Q: The target is a cyclic diguanosine monophosphate-binding protein from Gammaproteobacteria: MENRRQFSRIVFSSQAQLTLEQQHFTVNIFDLSLKGALVSTPDPKQHFVEQHGLLKFQLNDSDLTVTMAVKVAHQEPEVVGLTCTSIDLDSISYLRRMVELNLGDAEQLNLELSQLSKL

The starting minibinder is: SKRRLLKIIDRVASYEDDLDPETRELLKDLIWYLAFLIVNDAMASPSAKRNLEKFREMFQEVVDEQGSEAAKNVVELIDEALEVVEEAQEEAAQ

Backbone model:
């Protein structure tokens, strides 16, 4: 029944700060997971693929900030795909708690993790 | 290596009910970090070893303060995860 549940993936619209090398952008997050994020393209005239940077965003209306080290994996005119290359322990904790509050079921996360073992 | 970490996740999760609520939160963070390493193929990264060592210190502190047998078992499982990460780093260097 729930084979479509993904690895703690959240679909929402939220603003984030994206730093790529030394440039700073405000982007919208379209999709977020442990793998990475889909964000709005910061500047369609520039090519960002393989650049490294930081994606920072706040949880809800709190002062808690999630920081993800990212690499641009692919770029389209309106969307940039980021893969997460590193994440600190506070950000893992904040992200986990945000997923649990939005999904409302820590047991659902355990089910999603157990499905990894069947691959 | 990914399969070994998946088995470690399952074993770590089995201790959840034997830990106090605050330590359960730490256990969940550890599980998510192990999942991060699998999903992003990040076992060979230098931060993987550093972050697992931080988790080890945190669970060792629970052992020292509470005498928790469950936390001792989690420390042993973190040591197994460190072996996986170290082997992955050695393979990437070849």
């Amino acid at each position: 029944m729930e084979n479509r549940r993904q690895f703690s993936r959240i679909v929402f619209s939220s603003q984030a700060q994206l730093t790529l090398e030394q440039q700073h952008f405000t982007v919208n997050i379209f999709d977020l997971s442990l793998k990475g994020a889909l964000v709005s393209t910061p500047d369609p005239k520039q090519h960002f693929v393989e650049q490294h940077g930081l994606l920072k965003f706040q949880l809800n209306d709190s002062d808690l900030t999630v920081t993800m080290a990212v690499k641009v994996a692919h770029q389209e005119p309106e969307v940039v795909g980021l893969t997460c290359t590193s994440i600190d322990l506070d950000s893992i904790s904040y992200l986990r708690r945000m997923v649990e509050l939005n999904l409302g079921d820590a047991e659902q996360l355990n089910l999603e993790l157990s499905q990894l073992s069947k691959l | 290596s990914k399969r070994r970490l998946l088995k470690i996740i399952d074993r770590v999760a089995s201790y959840e009910d034997d830990l106090d609520p605050e330590t359960r939160e730490l256990l969940k963070d550890l599980i998510w970090y192990l999942a991060f390493l699998i999903v992003n193929d990040a076992m060979a990264s230098p931060s993987a070893k550093r972050n697992l060592e931080k988790f080890r210190e945190m669970f060792q502190e629970v052992v020292d303060e509470q005498g928790s047998e469950a936390a001792k078992n989690v420390v042993e499982l973190i040591d197994e995860a460190l072996e996986v990460v170290e082997e992955a780093q050695e393979e990437a260097a070849q």

Where do they meet?

A: Binder helix 2 lies across the target's L34–K35 loop, the C84–I87 stretch and the helix bearing S93 and R96. Binder helix 3 covers target L89, and helix 1 sits near target S117. All structures and outcomes here are model predictions, untested by experiment.

Q: Is the E25D mutant a better binder than the starting design, our parent sequence until something beats it?

A: No, they are predicted to be on par. The shorter acid in helix 2 keeps the salt bridge to target R96. It loses a backbone hydrogen bond to that arginine but also escapes the like charge of target E100, and these effects may cancel. E25 stays.

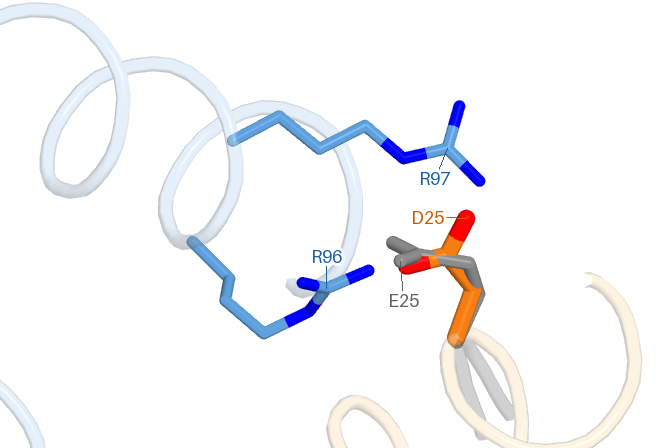
E25D beside target R96 and R97, with the old side chain gray, the new one orange and target residues blue. In every panel, a dashed line is a polar contact in that particular model; the text goes by what most predictions agree on, which may be fewer bonds.

Q: Suppose someone swaps in K28Y and D29S. Is that an upgrade?

A: No, a large predicted downgrade, with no reliable placement of the binder. In the parent, K28 rests against target R96 despite their matching charges, while D29 forms a salt bridge with R96 and a hydrogen bond with target S93. Losing that acid may matter, but the mutations are not separated.

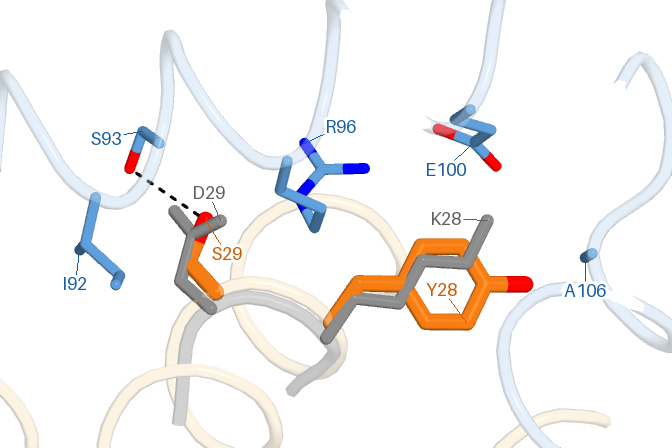
K28Y and D29S near target S93, R96 and E100.

Q: How do Y33L and F36I affect the bound state?

A: It is predicted to be greatly destabilised, leaving the pose uncertain. The parent's F36 lies against target C84, S86 and I87, and Y33 grazes target I87, L89 and I92. Smaller aliphatic side chains may cover this surface poorly.

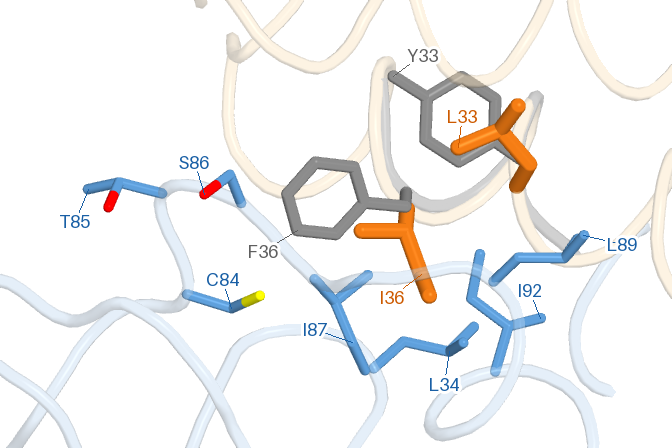
Y33L and F36I by target C84, S86, I87, L89 and I92.

Q: Claim: the N40F, N51Y mutant and the parent sequence bind about equally. True or false?

A: False; it is predicted to bind far worse, with no dependable pose. N40 hydrogen-bonds to the backbone of target L34, which a phenylalanine side chain cannot do. N51, in helix 3, touches target L89 and also becomes much bulkier. Either could be responsible.

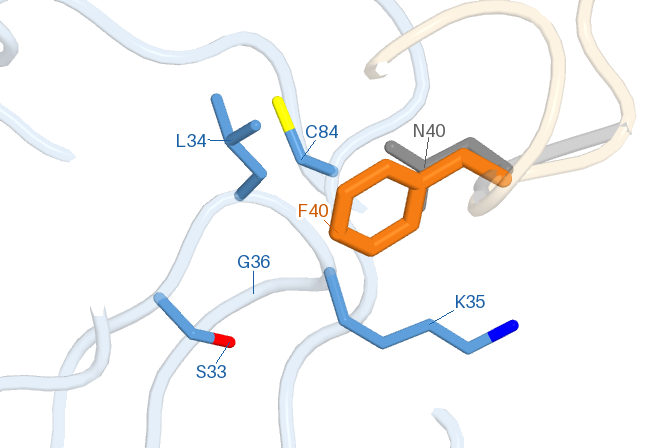
N40F overlaid on the parent's pose, near target L34, K35 and C84.

Q: Is V39I a better binder than the parent sequence?

A: Yes, it is predicted to be better. Valine, late in helix 2, touches target K35 and makes a backbone hydrogen bond with it. Isoleucine loses that bond but reaches target L34 as well, so extra nonpolar contact plausibly explains the gain. This becomes the parent sequence.

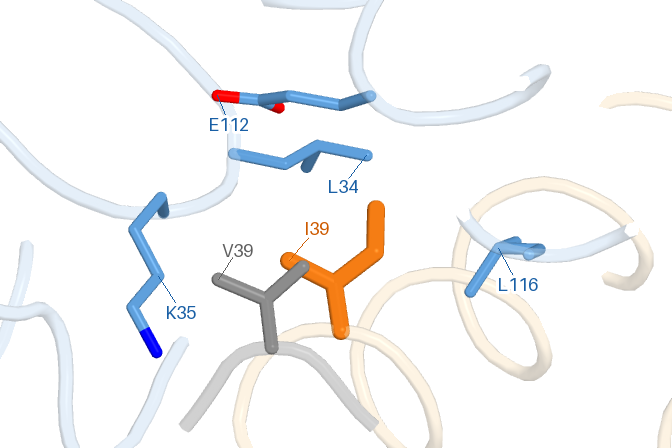
V39I beside target L34 and K35.

Q: Would K2R be an upgrade?

A: No, the prediction is more of a wash. K2, at the start of helix 1, has no lasting contact, and arginine only brushes target L119. The charge is unchanged and the position peripheral, so K2 stays.

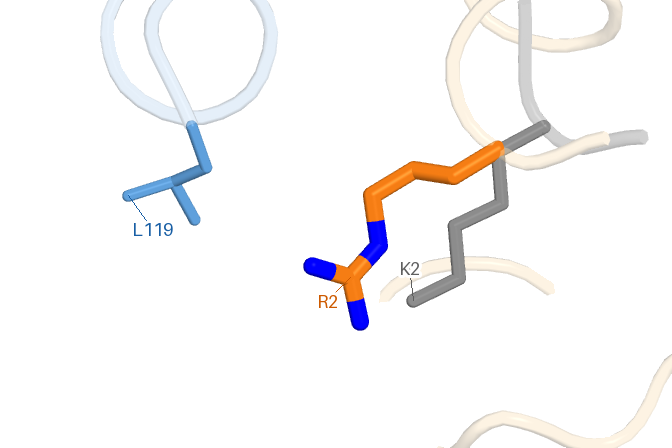
K2R near target L119.

Q: What does I39K do to the bound state?

A: It is predicted to be destabilised. Lysine gains a salt bridge to target E112, a backbone hydrogen bond to target K35 and contact with target L116, while binder N40 adds hydrogen bonds to the target backbone. Yet isoleucine's packing against target L34 and K35 is gone, and the new polar contacts apparently do not repay that loss.

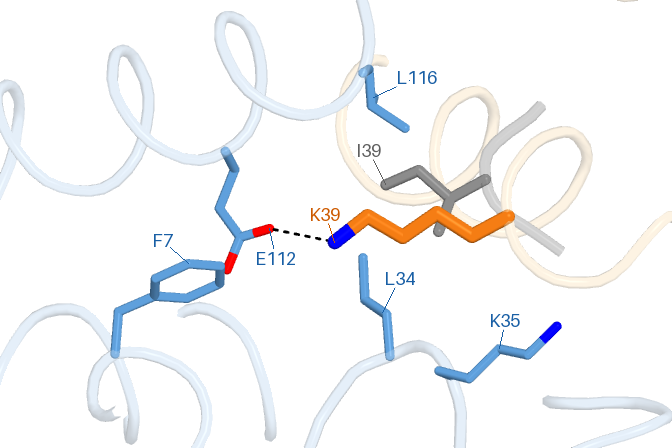
I39K among target L34, K35, E112 and L116.

Q: True or false: L6A with I39L binds about as well as the parent sequence?

A: True, by prediction. Alanine in helix 1 still touches target L116, as leucine does. L39 keeps target L34 and trades K35 for F7 and L116, and binder S47 gains a hydrogen bond to target S86. This fits a preference for a sizeable nonpolar residue at 39, though the two mutations could offset each other. Neither is kept.

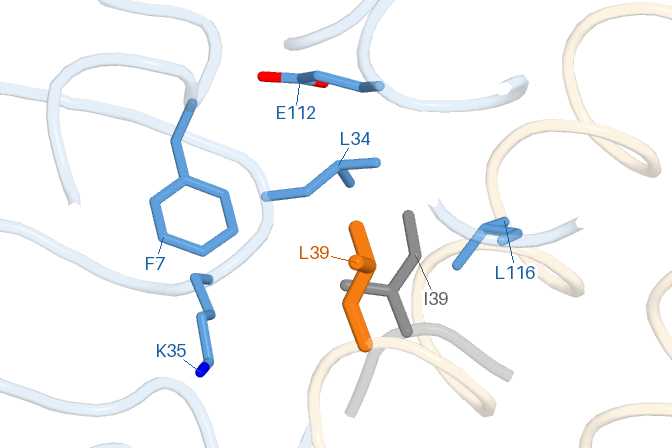
I39L among target F7, L34, K35 and L116.

Q: Is the E25A, D29E mutant a better binder?

A: No, it is predicted to be far poorer, and its position on the target is unclear. Both parent acids pair with target R96. Alanine removes one charge, and glutamate extends the other, perhaps too far to suit both R96 and target S93.

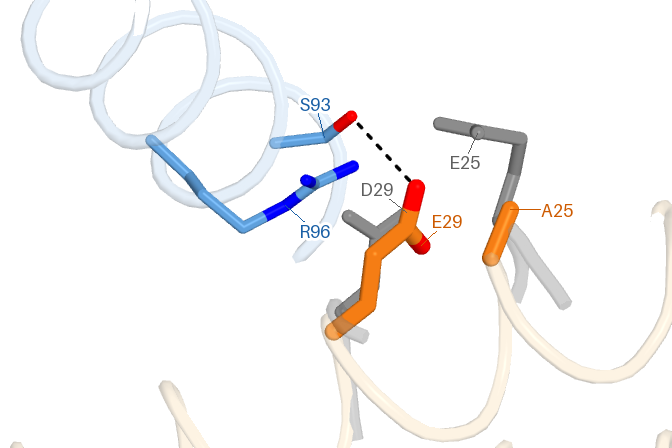
E25A and D29E facing target S93 and R96.

Q: Suppose I38V goes in. An upgrade?

A: No, binding is expected to stay about the same. Either side chain at this helix 2 position meets target L116, so the extra methyl group seems dispensable. A hydrogen bond from binder S47 to target S86 appears without evident benefit. I38 stays.

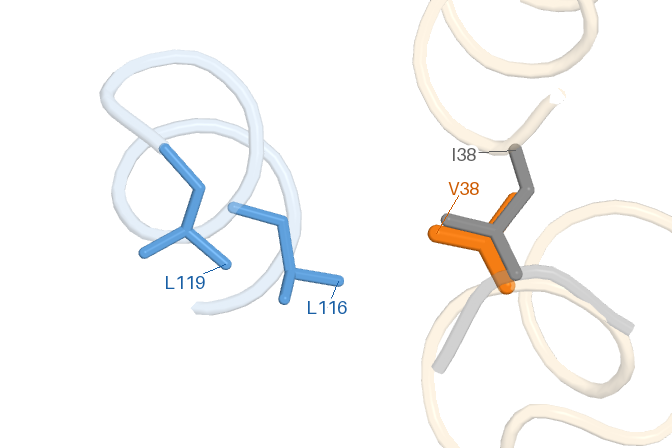
I38V beside target L116 and L119.

Q: How would you characterise the impact of F36L and F55L on the bound state?

A: It is strongly destabilised in the prediction. L36 keeps target C84 and I87 but loses S86, while L55, in helix 3, still touches target L89. Contacts gained elsewhere, including binder I39 with target F7, do not compensate. Leucine may fill these spaces less well than a flat ring, though the blame cannot be divided.

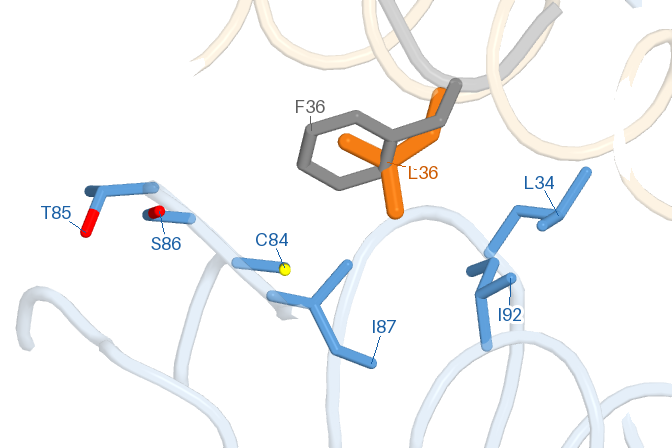
F36L against target C84, S86 and I87.

Q: Claim: F36W and the parent sequence bind about equally. True or false?

A: False; predicted binding is far worse. Tryptophan keeps phenylalanine's partners, adds target L34, T85 and I92, and hydrogen-bonds to the L34 backbone. Meanwhile, binder E25 loses its backbone hydrogen bond to target R96. The contacts hardly explain so large a drop; the bigger ring may shift how helix 2 sits.

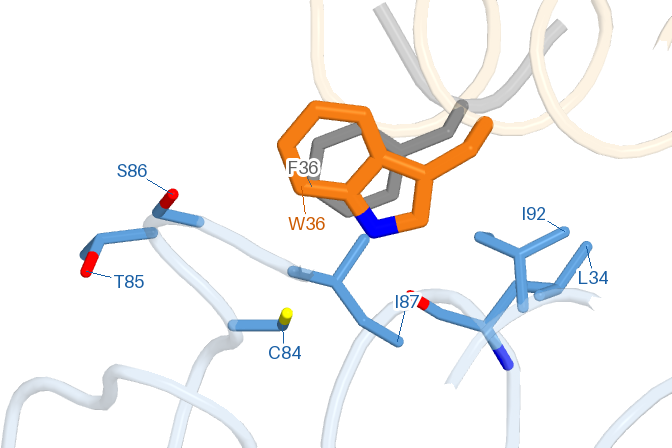
F36W among target L34, C84, T85, S86, I87 and I92.

Q: Does E25R with D29S make a better binder?

A: No, a much poorer one is predicted, without a trustworthy pose. Both acids that pair with target R96 disappear, and a positive charge arrives near it. Lost attraction and added repulsion are a likely explanation.

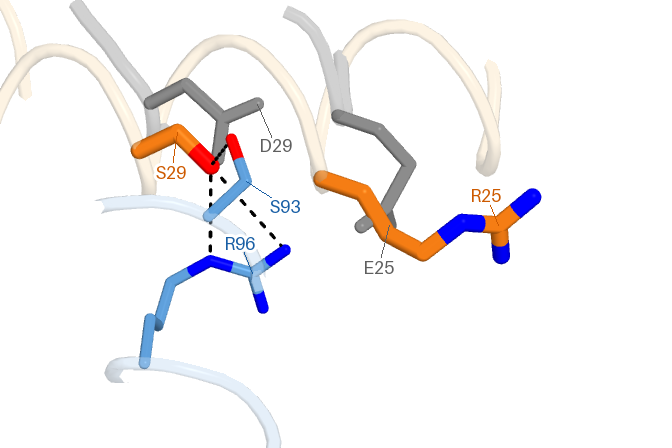
E25R and D29S near target S93 and R96.

Q: Would F36W together with I39V be an upgrade?

A: No, a steep predicted downgrade. W36 again spreads over target L34, C84 through I87, and I92. V39 touches target K35 and L116 but gives up L34. Tryptophan alone already does badly, and shrinking its neighbour fails to rescue it.

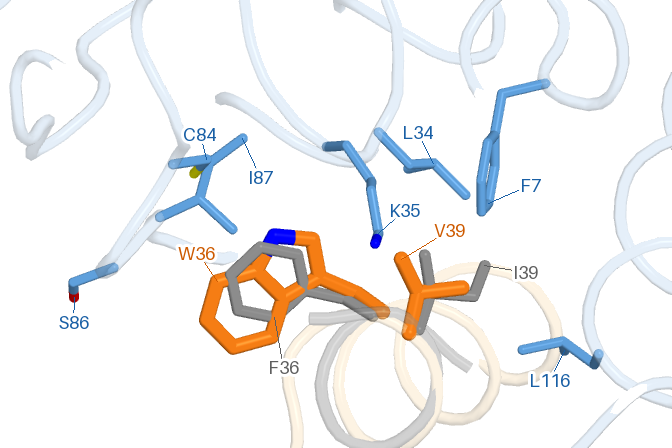
F36W and I39V near target L34, K35, C84, I87 and L116.

Q: And the effect of F36H on the bound state?

A: It is predicted to be destabilised, though less than with tryptophan. Histidine keeps target S86 and I87 and exchanges C84 for L34. Binder W32, I39 and N40 pick up contacts, but a smaller, polar ring probably suits this largely nonpolar patch less well than phenylalanine.

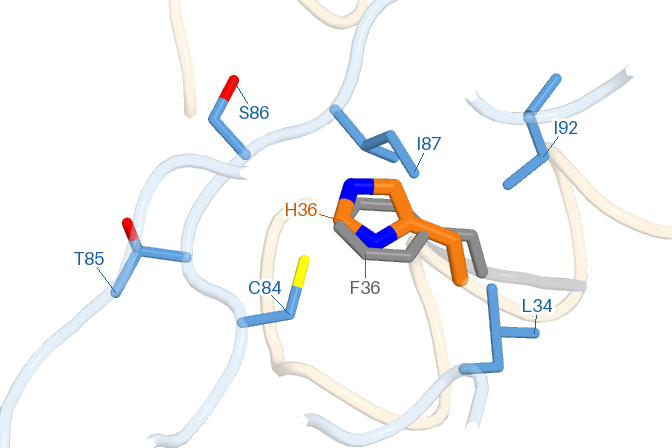
F36H beside target L34, C84, S86 and I87.

Q: True or false: the L6Y, D29S mutant about equals the parent sequence?

A: False; it is expected to bind far worse. Y6 keeps target L116 and adds S117. S29 hydrogen-bonds to target S93 and R96 but cannot form aspartate's salt bridge. That lost charge is a reasonable suspect, although the tyrosine may contribute.

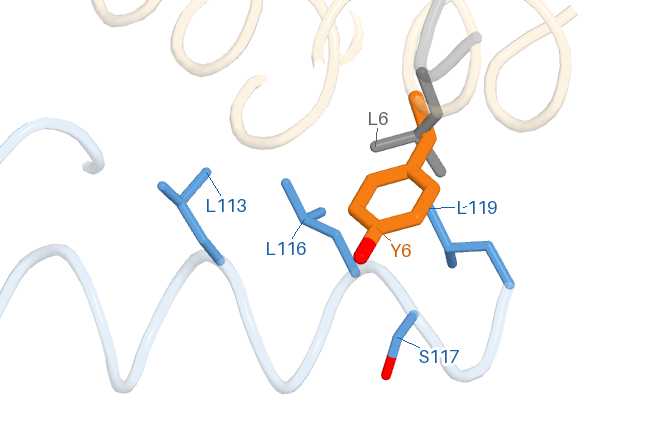
L6Y near target L113, L116 and S117.

Q: Is the S47F, M58G mutant a better binder?

A: No, it is predicted to be poorer. Both positions are in helix 3. F47 only skims target S86, as serine does, and G58 loses methionine's faint contact with target L89. Binder I39 gains target F7. These small changes explain little; glycine may weaken the helix itself.

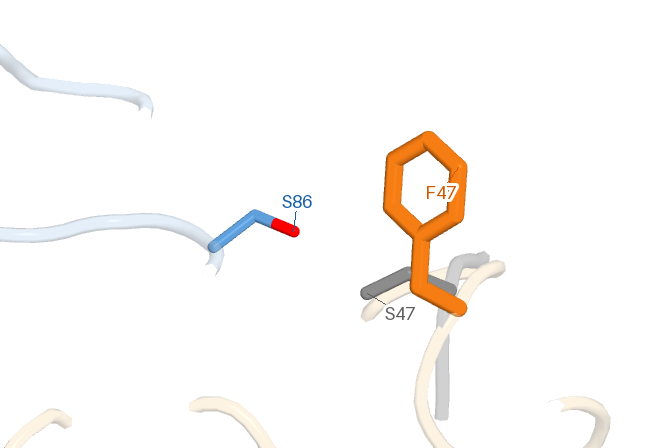
S47F beside target S86.

Q: Suppose someone swaps in A42E and F55W. Is that an upgrade?

A: Yes, a predicted upgrade. A42, in the loop after helix 2, has no persistent contact, whereas glutamate rests against target T85. W55 keeps target L89 and reaches I92. Binder W32 also gains target I92, Y33 settles against target I87, and S47 hydrogen-bonds to target S86. Fuller coverage of this nonpolar surface may be the reason, but neither mutation can be credited alone. Both are kept.

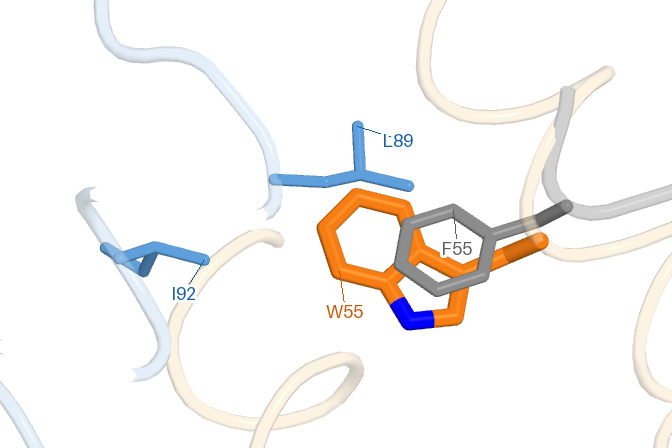
F55W against target L89 and I92.

Q: Which design comes out best overall?

A: The one carrying V39I, A42E and F55W, which is predicted to bind better than the start, with a confidently modelled interface: SKRRLLKIIDRVASYEDDLDPETRELLKDLIWYLAFLIINDEMASPSAKRNLEKWREMFQEVVDEQGSEAAKNVVELIDEALEVVEEAQEEAAQ

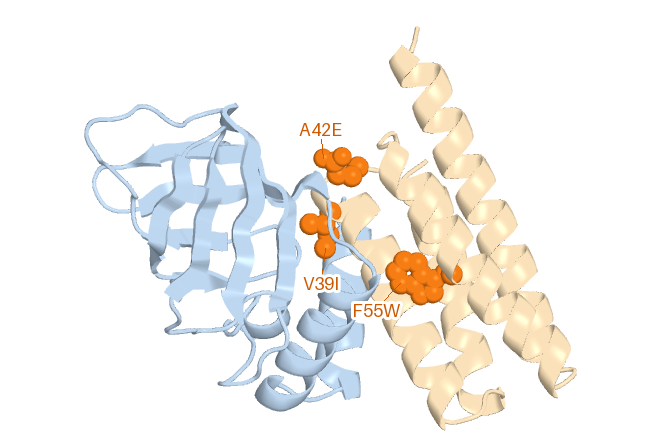
The final complex, with the target pale blue, the binder pale orange and side chains that differ from the start as orange spheres.

Q: What does this target want from a binder?

A: The predictions favor a nonpolar core with acids beside it. At binder position 36 they favor phenylalanine against target C84, S86 and I87, and at 39 isoleucine against target L34 and K35, with leucine a possible alternative. W32 covers target L34, I92, R96 and V99, although it is never varied. Tryptophan at 55, over target L89 and I92, is favored in combination with glutamate at 42.

Facing target R96, the predictions favor aspartate at 29 and either acid at 25. Every mutant that replaces D29 fares far worse, though each carries a second mutation. Keeping N40, with its hydrogen bond to the target backbone, also looks prudent, while positions 2 and 38 tolerate conservative swaps.

The predictions disfavor a larger or more polar ring at 36, lysine at 39, and stripping the negative charge opposite target R96. Extra contacts alone are a poor guide: a side chain's size and chemistry have to suit the patch it meets.